Biochemist: The target is an ATP-dependent zinc protease from Flammeovirgaceae, possibly just one domain of it: MKKVTRKAEKVLIGSTDHVDIPQLHLQDIACKIDTGAETSAIHCHKVKLIEREGQELICFELLDPEHRQYNGKVFTTSNFKERKVKNTSGSAEYRYVITAEVVIFGKAYTTEFTLADRERMKFPILLGKRLLKKNFLVDVSKDNLSFKQKNNHDSEK

The starting nanobody, numbered sequentially along its chain, is: QVQLQESGGGLVQAGGSLRLSCATSTHISSLYLMAWFRQAPGKEREFVAVLWLKKGVTDYANSVKNRFTISRDNAKNTVYLQMNSLKPEDTAVYYCAASKNDFYVLDDEDSWNWGQGTQVTVSS

Predicted complex (target, then binder):
């Protein structure tokens, strides 16, 4: 079945992949294609809100210290949102949301990522429906389609 | 690649003022961050000030708060560092830095495009 010739066709993506987020110095980071989640998420460590001269900033480290790509770099930004959510116990908690570009099949997608501090995550990146619904068709029988394309392109010389 | 040119350094008495300028080779609307760092002899380069260009948000090192102000002139593609109440401890080479990234890592020199630096000397 050919899908290449139709305007605005979605790209086929699997259930898991490895992607880049260059603004956060992440290359070939494992991700889950999470059709059950509205927004994307990044595993973080030591997320802090700080205030400097009446301006709010957030600082955070990416990933869990036990992750092989953890490097202890502290990222600081003023470009974030605060979003109030309820947990399974009914208590309210705040989560911070950043916007960054994720590179998939060689194309950059600007999307929001919730900073997931305090959780054990099987995948450090979850890609949610806000990114997926306009851009991708998900084939749960496939994995690493973007990563395989990147590696094949790099080796074709 | 963003090219940066600092100017405005020089010799000044303690308590005096200087304004540093940093001209960019590209329109500053295409950048996310502009910053100033400084390096005294025998020391590592240290953060001074940063400006998030889209929102106008600023941040400063504690040692310069309330004395230094980072600002911009979009029409001139220029960022400034106004330095007031200067102290001998402020003596350093001052570097302009730019990024096309909303996020900064203070100790990661590879995240920034750097200028060549301008010397500021504060005498007692």
């Amino acid at each position: 079945m050919k899908k290449v010739t139709r305007k605005a066709e979605k790209v086929l993506i699997g259930s898991t992949d490895h992607v880049d987020i260059p603004q956060l110095h992440l290359q070939d980071i494992a991700c889950k294609i999470d059709t059950g989640a509205e927004t994307s998420a990044i595993h973080c460590h030591k997320v802090k809100l700080i205030e400097r001269e009446g301006q709010e900033l957030i600082c955070f480290e990416l990933l869990d210290p036990e992750h092989r790509q953890y490097n202890g770099k502290v990222f600081t930004t003023s470009n974030f949102k605060e979003r109030k959510v309820k947990n399974t116990s009914g208590s309210a908690e705040y989560r911070y949301v950043i916007t960054a570009e994720v590179v998939i099949f060689g194309k950059a997608y600007t999307t929001e990522f919730t900073l997931a501090d305090r959780e054990r995550m099987k995948f450090p990146i979850l890609l949610g429906k806000r990114l997926l619904k306009k851009n991708f068709l998900v084939d749960v029988s496939k994995d690493n389609l973007s990563f395989k394309q990147k590696n094949n392109h790099d080796s074709e010389k | 690649q963003v090219q940066l040119q600092e100017s405005g350094g020089g010799l000044v008495q303690a308590g005096g003022s200087l304004r540093l300028s940093c001209a960019t080779s590209t329109h500053i609307s295409s950048l996310y961050l502009m910053a100033w760092f400084r390096q005294a002899p025998g020391k590592e380069r240290e953060f001074v000030a940063v400006l998030w260009l889209k929102k106008g948000v600023t941040d400063y090192a504690n040692s310069v708060k309330n004395r230094f102000t980072i600002s911009r002139d979009n029409a001139k593609n220029t960022v400034y560092l106004q330095m007031n109440s200067l102290k001998p401890e402020d003596t350093a080479v001052y570097y302009c830095a730019a990024s096309k990234n909303d996020f900064y890592v203070l100790d990661d020199e590879d995240s920034w495009n750097w200028g060549q630096g301008t010397q500021v000397t504060v005498s007692s």

Structural biologist: Every structure and binding effect here is computed, not measured.

Biochemist: What happens to binding when the nanobody carries F103->L in CDR3?

Structural biologist: It probably deteriorates sharply. The binder's F103 nestles among target Q23, L24, F60, T77 and I98, a largely hydrophobic pocket. With leucine, no reliable bound arrangement emerges, so I can only infer that the pocket needs the larger, flat ring. The starting design remains the incumbent.

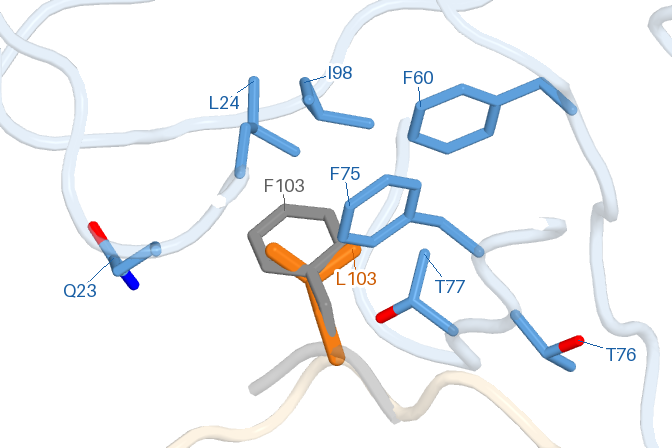
F103->L near target L24, F60, T77 and I98, with the old side chain gray, the new one orange and target residues blue. The close-ups each come from a single predicted structure, whose polar contacts are dashed; the discussion ignores those that don't recur across predictions.

Biochemist: Characterise the effect of D59->Q/D102->H/D108->T.

Structural biologist: Unfavourable: predicted binding suffers. In CDR2, Q59 gives up the salt bridge to target R52. In CDR3, T108 rests against target H25 but loses the hydrogen bond to it and the salt bridge to K73. H102 trades a hydrogen bond with target N79 for new ones to T77 and the T99 backbone. The lost charge pairs may outweigh those gains, though the replacements can't be separated.

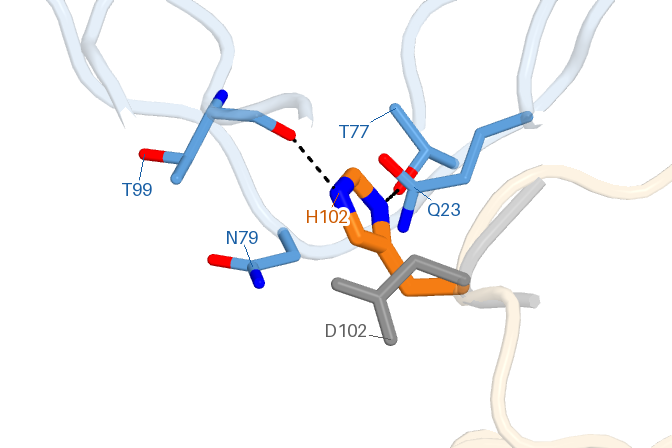
D102->H with target Q23, T77, N79 and T99.

Biochemist: Is binding lost with V57->A/Y104->H?

Structural biologist: Yes, it is predicted to decline. A57, in CDR2, gains a backbone hydrogen bond to target Q55 but no longer reaches S78. H104 keeps the backbone pairing with target T76 while losing tyrosine's packing against it. Both side chains shrink, and either loss of contact could be responsible.

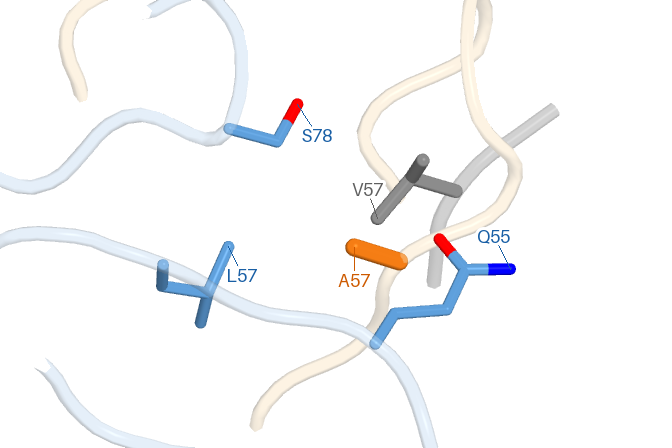
V57->A with target Q55, L57 and S78.

Biochemist: What does W52->F/D102->P do to binding?

Structural biologist: It probably improves it, and this becomes the incumbent. F52, in CDR2, still lies against target L57, T77 and S78. P102 gives up aspartate's hydrogen bond to target N79 but keeps the backbone bond to T77, and proline may stiffen CDR3 in a useful shape. The binder's V57 also picks up target L57, and F103 reaches A100. Neither replacement can take the credit alone.

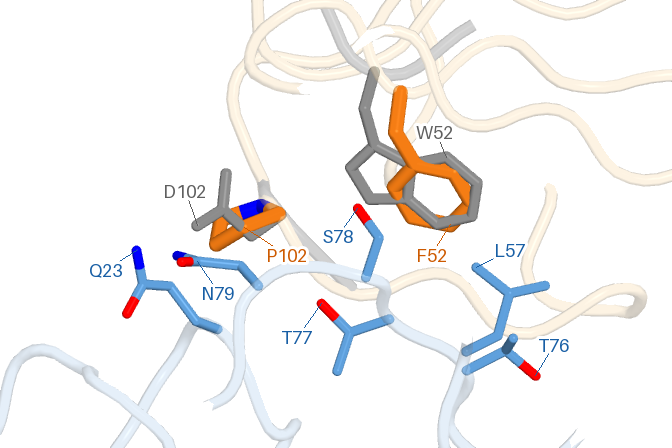
W52->F/D102->P with target L57, T76, T77, S78 and N79.

Biochemist: How would you characterise Y104->F?

Structural biologist: Favourable: modelled binding improves, so we carry it forward. Only a hydroxyl is removed. Like tyrosine, F104 pairs its backbone with target T76 and lays its ring against that residue. The contacts don't explain the gain, but perhaps the hydroxyl was partly shielded from water without a partner to compensate.

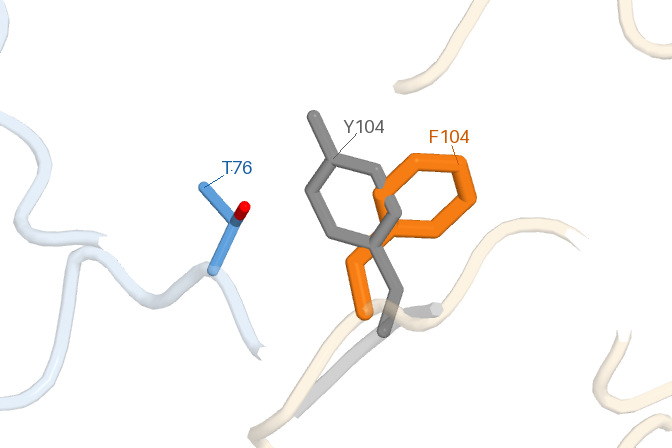
Y104->F beside target T76.

Biochemist: Does F52->I cost any binding?

Structural biologist: Yes, a large decline is predicted. In the incumbent, F52 spans target L57 and the stretch from T76 to S78; isoleucine reaches only L57. The binder's nearby K55 also loses its hydrogen bond to the target S78 backbone. Tryptophan and phenylalanine both cover this surface, which suggests it needs a broad aromatic face, and that hydrophobicity alone is insufficient.

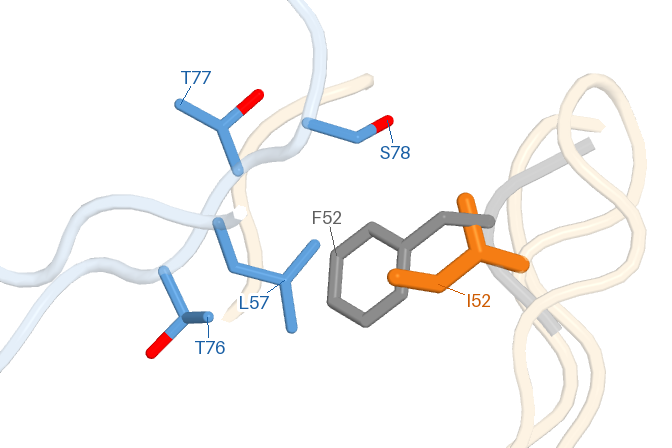
F52->I with target L57, T76, T77 and S78.

Biochemist: What happens with Y32->W/V57->Y/F104->T?

Structural biologist: Binding probably deteriorates badly. W32, in CDR1, settles against target N79, and Y57 extends to target E56. But T104 keeps only the backbone pairing with target T76, and the binder's F52 loses contact with T76 and T77. Extra contacts at the edge seem a poor exchange for that central packing, although no single replacement is isolated.

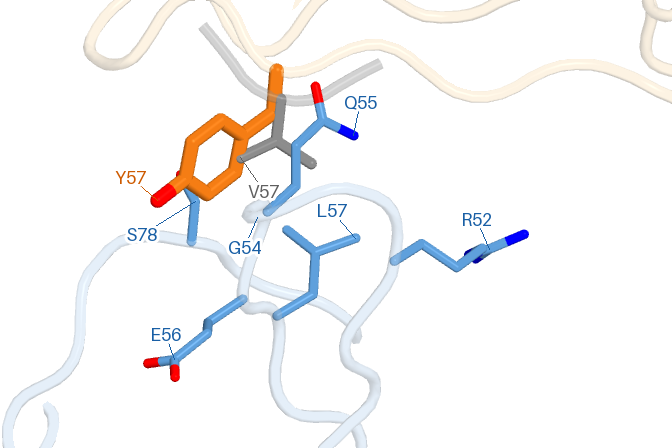
V57->Y with target Q55, E56, L57 and S78.

Biochemist: Characterise G56->D/K100->R.

Structural biologist: Neutral: predicted binding is essentially unaltered. Position 56 in CDR2 and position 100 in CDR3 make no lasting contact with the target before or after, which may be why they tolerate change. The incumbent stays.

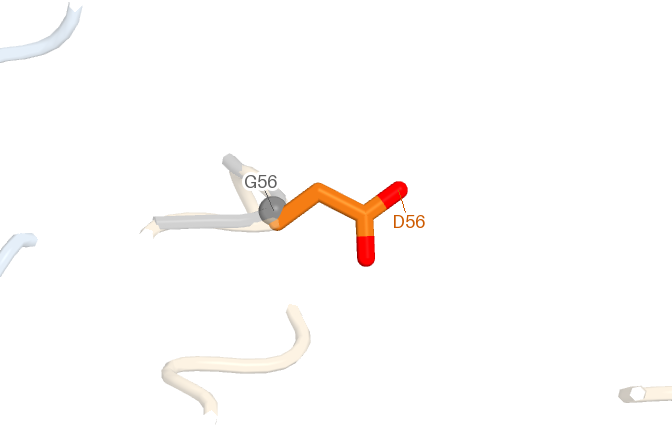
G56->D, with no target residue close enough to draw.

Biochemist: Is binding lost with K55->L/F103->L?

Structural biologist: Yes, the prediction falls steeply. L55 touches target Q55 and S78 but lacks lysine's hydrogen bond to the S78 backbone. L103 sits in the pocket and touches target F75, yet misses I98 and A100. Since F103->L was very damaging alone, an underfilled pocket is the likely main cause.

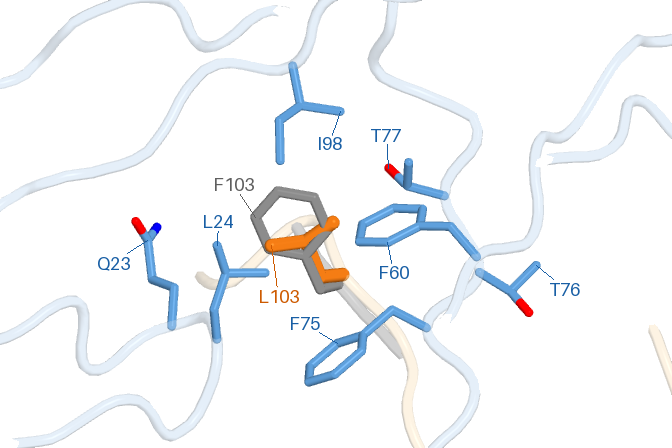
F103->L with target L24, F60, F75, T77 and I98.

Biochemist: What happens with G56->D on its own?

Structural biologist: Binding probably stays level. Neither glycine nor aspartate engages the target, and CDR2 appears to accept the added side chain and charge. The replacement isn't kept.

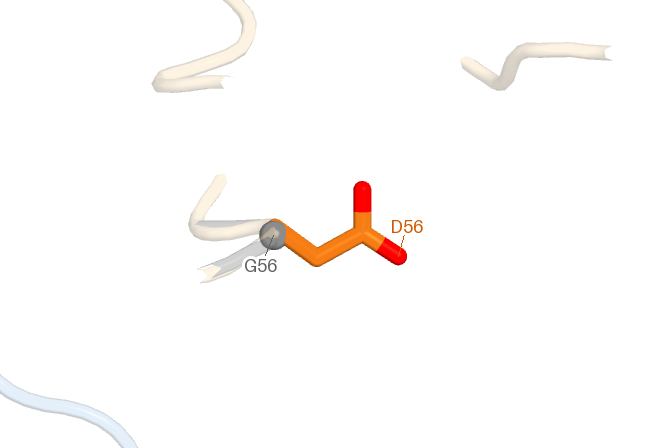
G56->D, without any target residue in drawing range.

Biochemist: And the effect of L106->A in CDR3?

Structural biologist: Neutral: computed binding hardly moves. Although the binder's neighbouring V105 lies against the target, neither leucine nor alanine at 106 makes a steady contact, so trimming it seems to remove nothing the interface uses. The incumbent keeps its leucine.

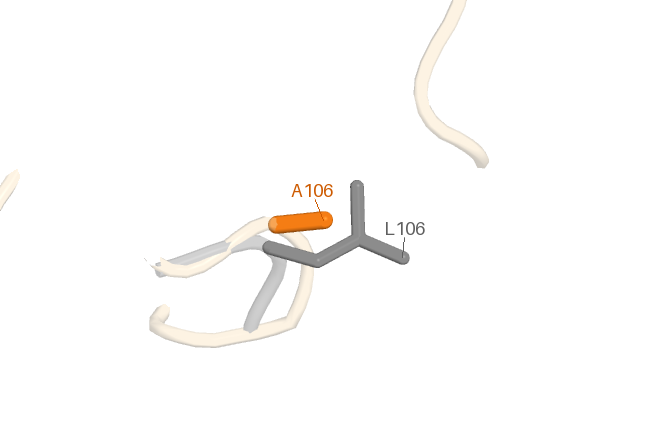
L106->A, with no target residue near enough to show.

Biochemist: Does binding drop with K55->F?

Structural biologist: Yes, it is expected to decline. Phenylalanine still leans on target S78, but its ring cannot donate lysine's hydrogen bond to that backbone. New contacts elsewhere with target N79 don't compensate. Leucine lost the same bond, so I infer that this position benefits from a polar tip.

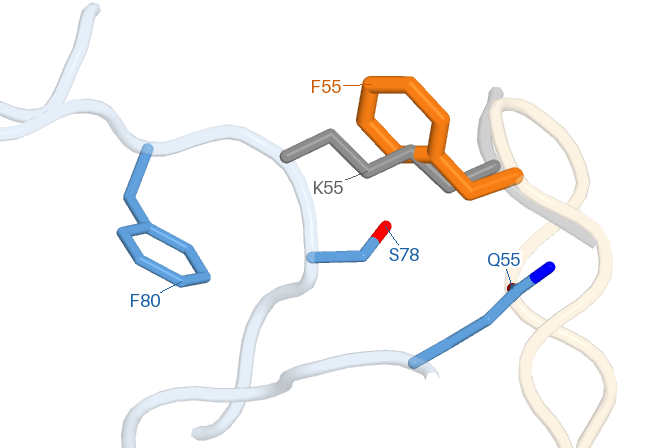
K55->F with target Q55, S78 and F80.

Biochemist: What happens when the binder carries T58->V/D108->Y?

Structural biologist: Binding probably stays level, and the incumbent stands. CDR2 position 58 only grazes the target with either side chain. Y108 loses the hydrogen bond and packing that aspartate had with target H25. That contact therefore looks dispensable, perhaps because water can satisfy the histidine about as well.

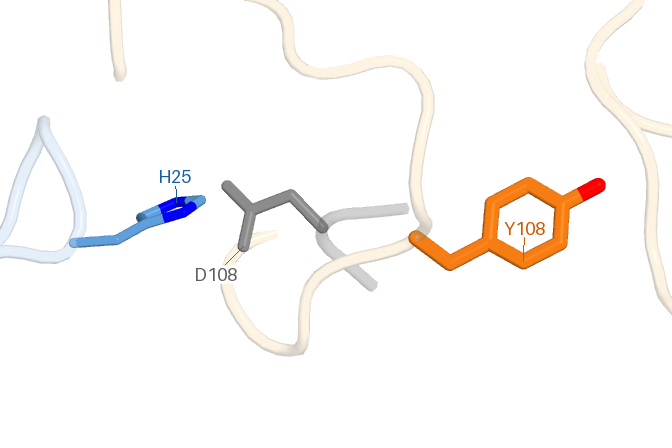
D108->Y near target H25.

Biochemist: Characterise Y32->D/K100->R/E109->Y.

Structural biologist: Favourable: predicted binding improves, making this the incumbent. The binder's Y32 only brushed target N79, and none of the new residues, D32 in CDR1 or R100 and Y109 in CDR3, touches the target steadily. Their contacts don't explain the gain; loop shape or charge distribution might. K100->R was neutral alongside G56->D, but its role here is unresolved.

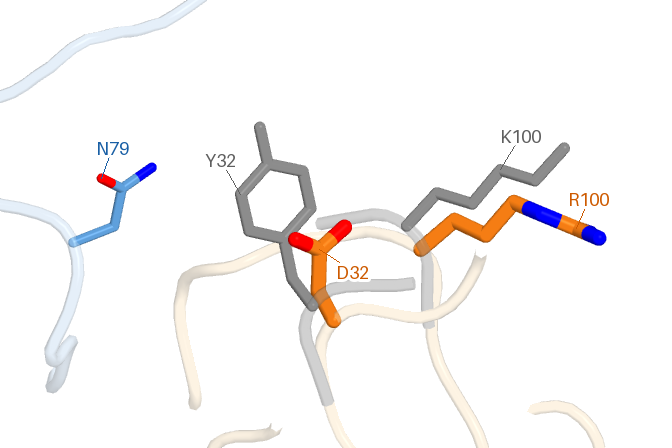
Y32->D and K100->R with target N79.

Biochemist: Is binding lost with T58->K/N101->A/F103->G?

Structural biologist: Yes, heavily, according to the prediction. K58 only skims target R52, and A101 loses asparagine's hydrogen bond to the target Q23 backbone. G103 has no side chain to fill the pocket lined by target L24, F60, I98 and A100. Given the leucine results, that vacancy is the leading suspect.

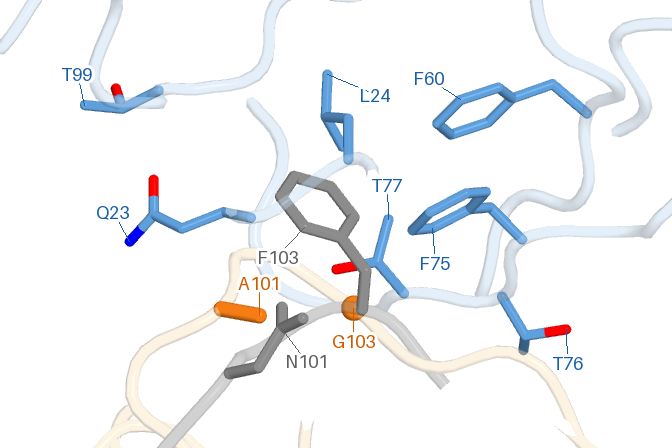
F103->G and N101->A with target Q23, L24, F60 and T77.

Biochemist: What becomes of binding with P102->K/F103->Y/V105->A?

Structural biologist: It probably deteriorates greatly. K102 keeps the backbone bond to target T77 but lacks proline's rigidity. Y103 occupies the pocket and hydrogen-bonds to the target T99 backbone, yet loses A100. A105 retains target K73 and F75 but loses H25. A looser loop, a hydroxyl in a greasy pocket or thinner packing could each contribute.

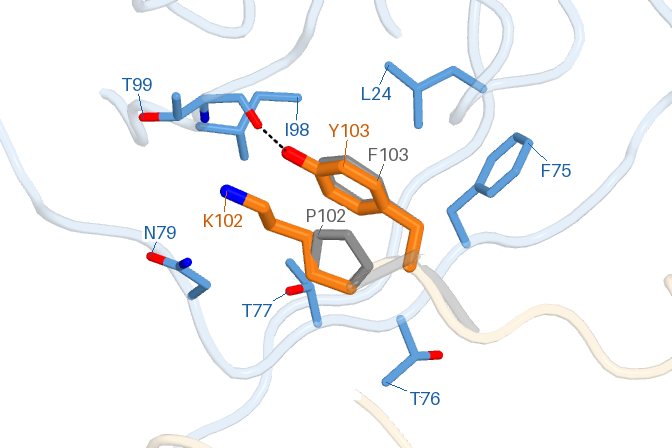
F103->Y and P102->K with target L24, T77, N79, I98 and T99.

Biochemist: How would you describe the effect of N101->D/V105->T/D108->N?

Structural biologist: Unfavourable: modelled binding suffers. D101 loses the hydrogen bond to the target Q23 backbone, plausibly because aspartate lacks asparagine's donor group. T105 gains a bond to the target V74 backbone but stops packing against H25 and K73. N108 loses its hydrogen bond to target H25, and the binder's F104 slips off the side of T76. Since position 108 tolerated tyrosine, I suspect the other replacements more.

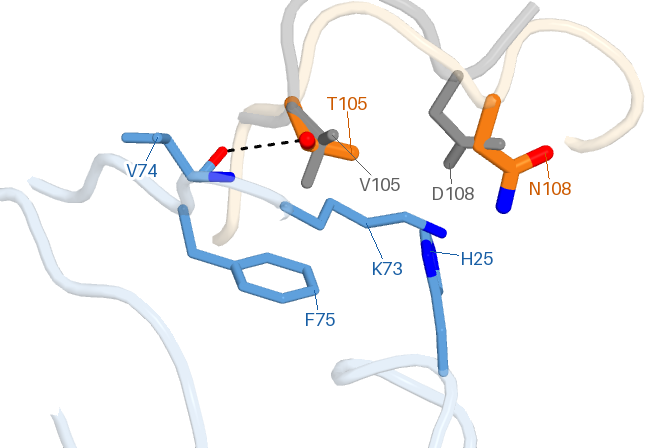
V105->T and D108->N with target H25, K73, V74 and F75.

Biochemist: Which design is best overall?

Structural biologist: The incumbent, carrying Y32->D/W52->F/K100->R/D102->P/Y104->F/E109->Y. It is predicted to bind far better than the start, with a confidently modelled interface. Its sequence is: QVQLQESGGGLVQAGGSLRLSCATSTHISSLDLMAWFRQAPGKEREFVAVLFLKKGVTDYANSVKNRFTISRDNAKNTVYLQMNSLKPEDTAVYYCAASRNPFFVLDDYDSWNWGQGTQVTVSS

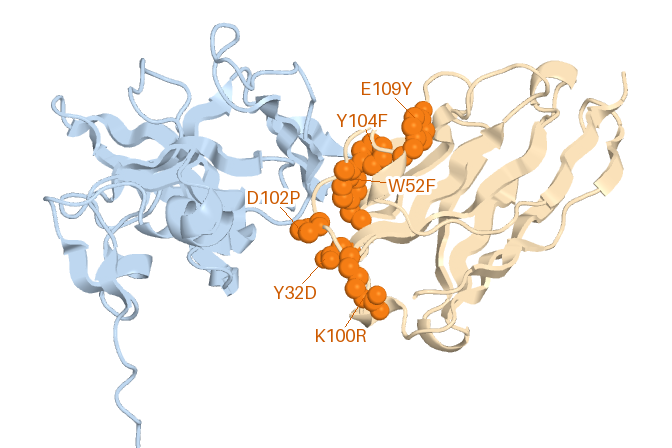
The whole final complex, with the target pale blue, the binder pale orange and side chains that differ from the start as orange spheres.

Biochemist: So what does this target want from a binder?

Structural biologist: The predictions favour aromatic packing on and beside the target strand from F75 to T77, held in register by backbone hydrogen bonds. Binder position 103 wants phenylalanine in the pocket formed by target Q23, L24, F60, T77, I98 and A100. Position 52 wants an aromatic face across target L57 and T76 to S78. At 104, phenylalanine is preferred over tyrosine against target T76, and the best design has proline at 102, bonding through its backbone to T77.

Around that core, the predictions favour binder K55 as a donor to the target S78 backbone. With less certainty, since they changed only in combinations, they support keeping N101 for the target Q23 backbone, D59 for target R52, and valines at 57 and 105 for packing. Binder positions 56, 58, 106 and 108 look more forgiving. Avoid smaller, non-aromatic side chains at 52 and 103, a hydrophobic replacement at 55, and new peripheral contacts that come at the expense of the central packing.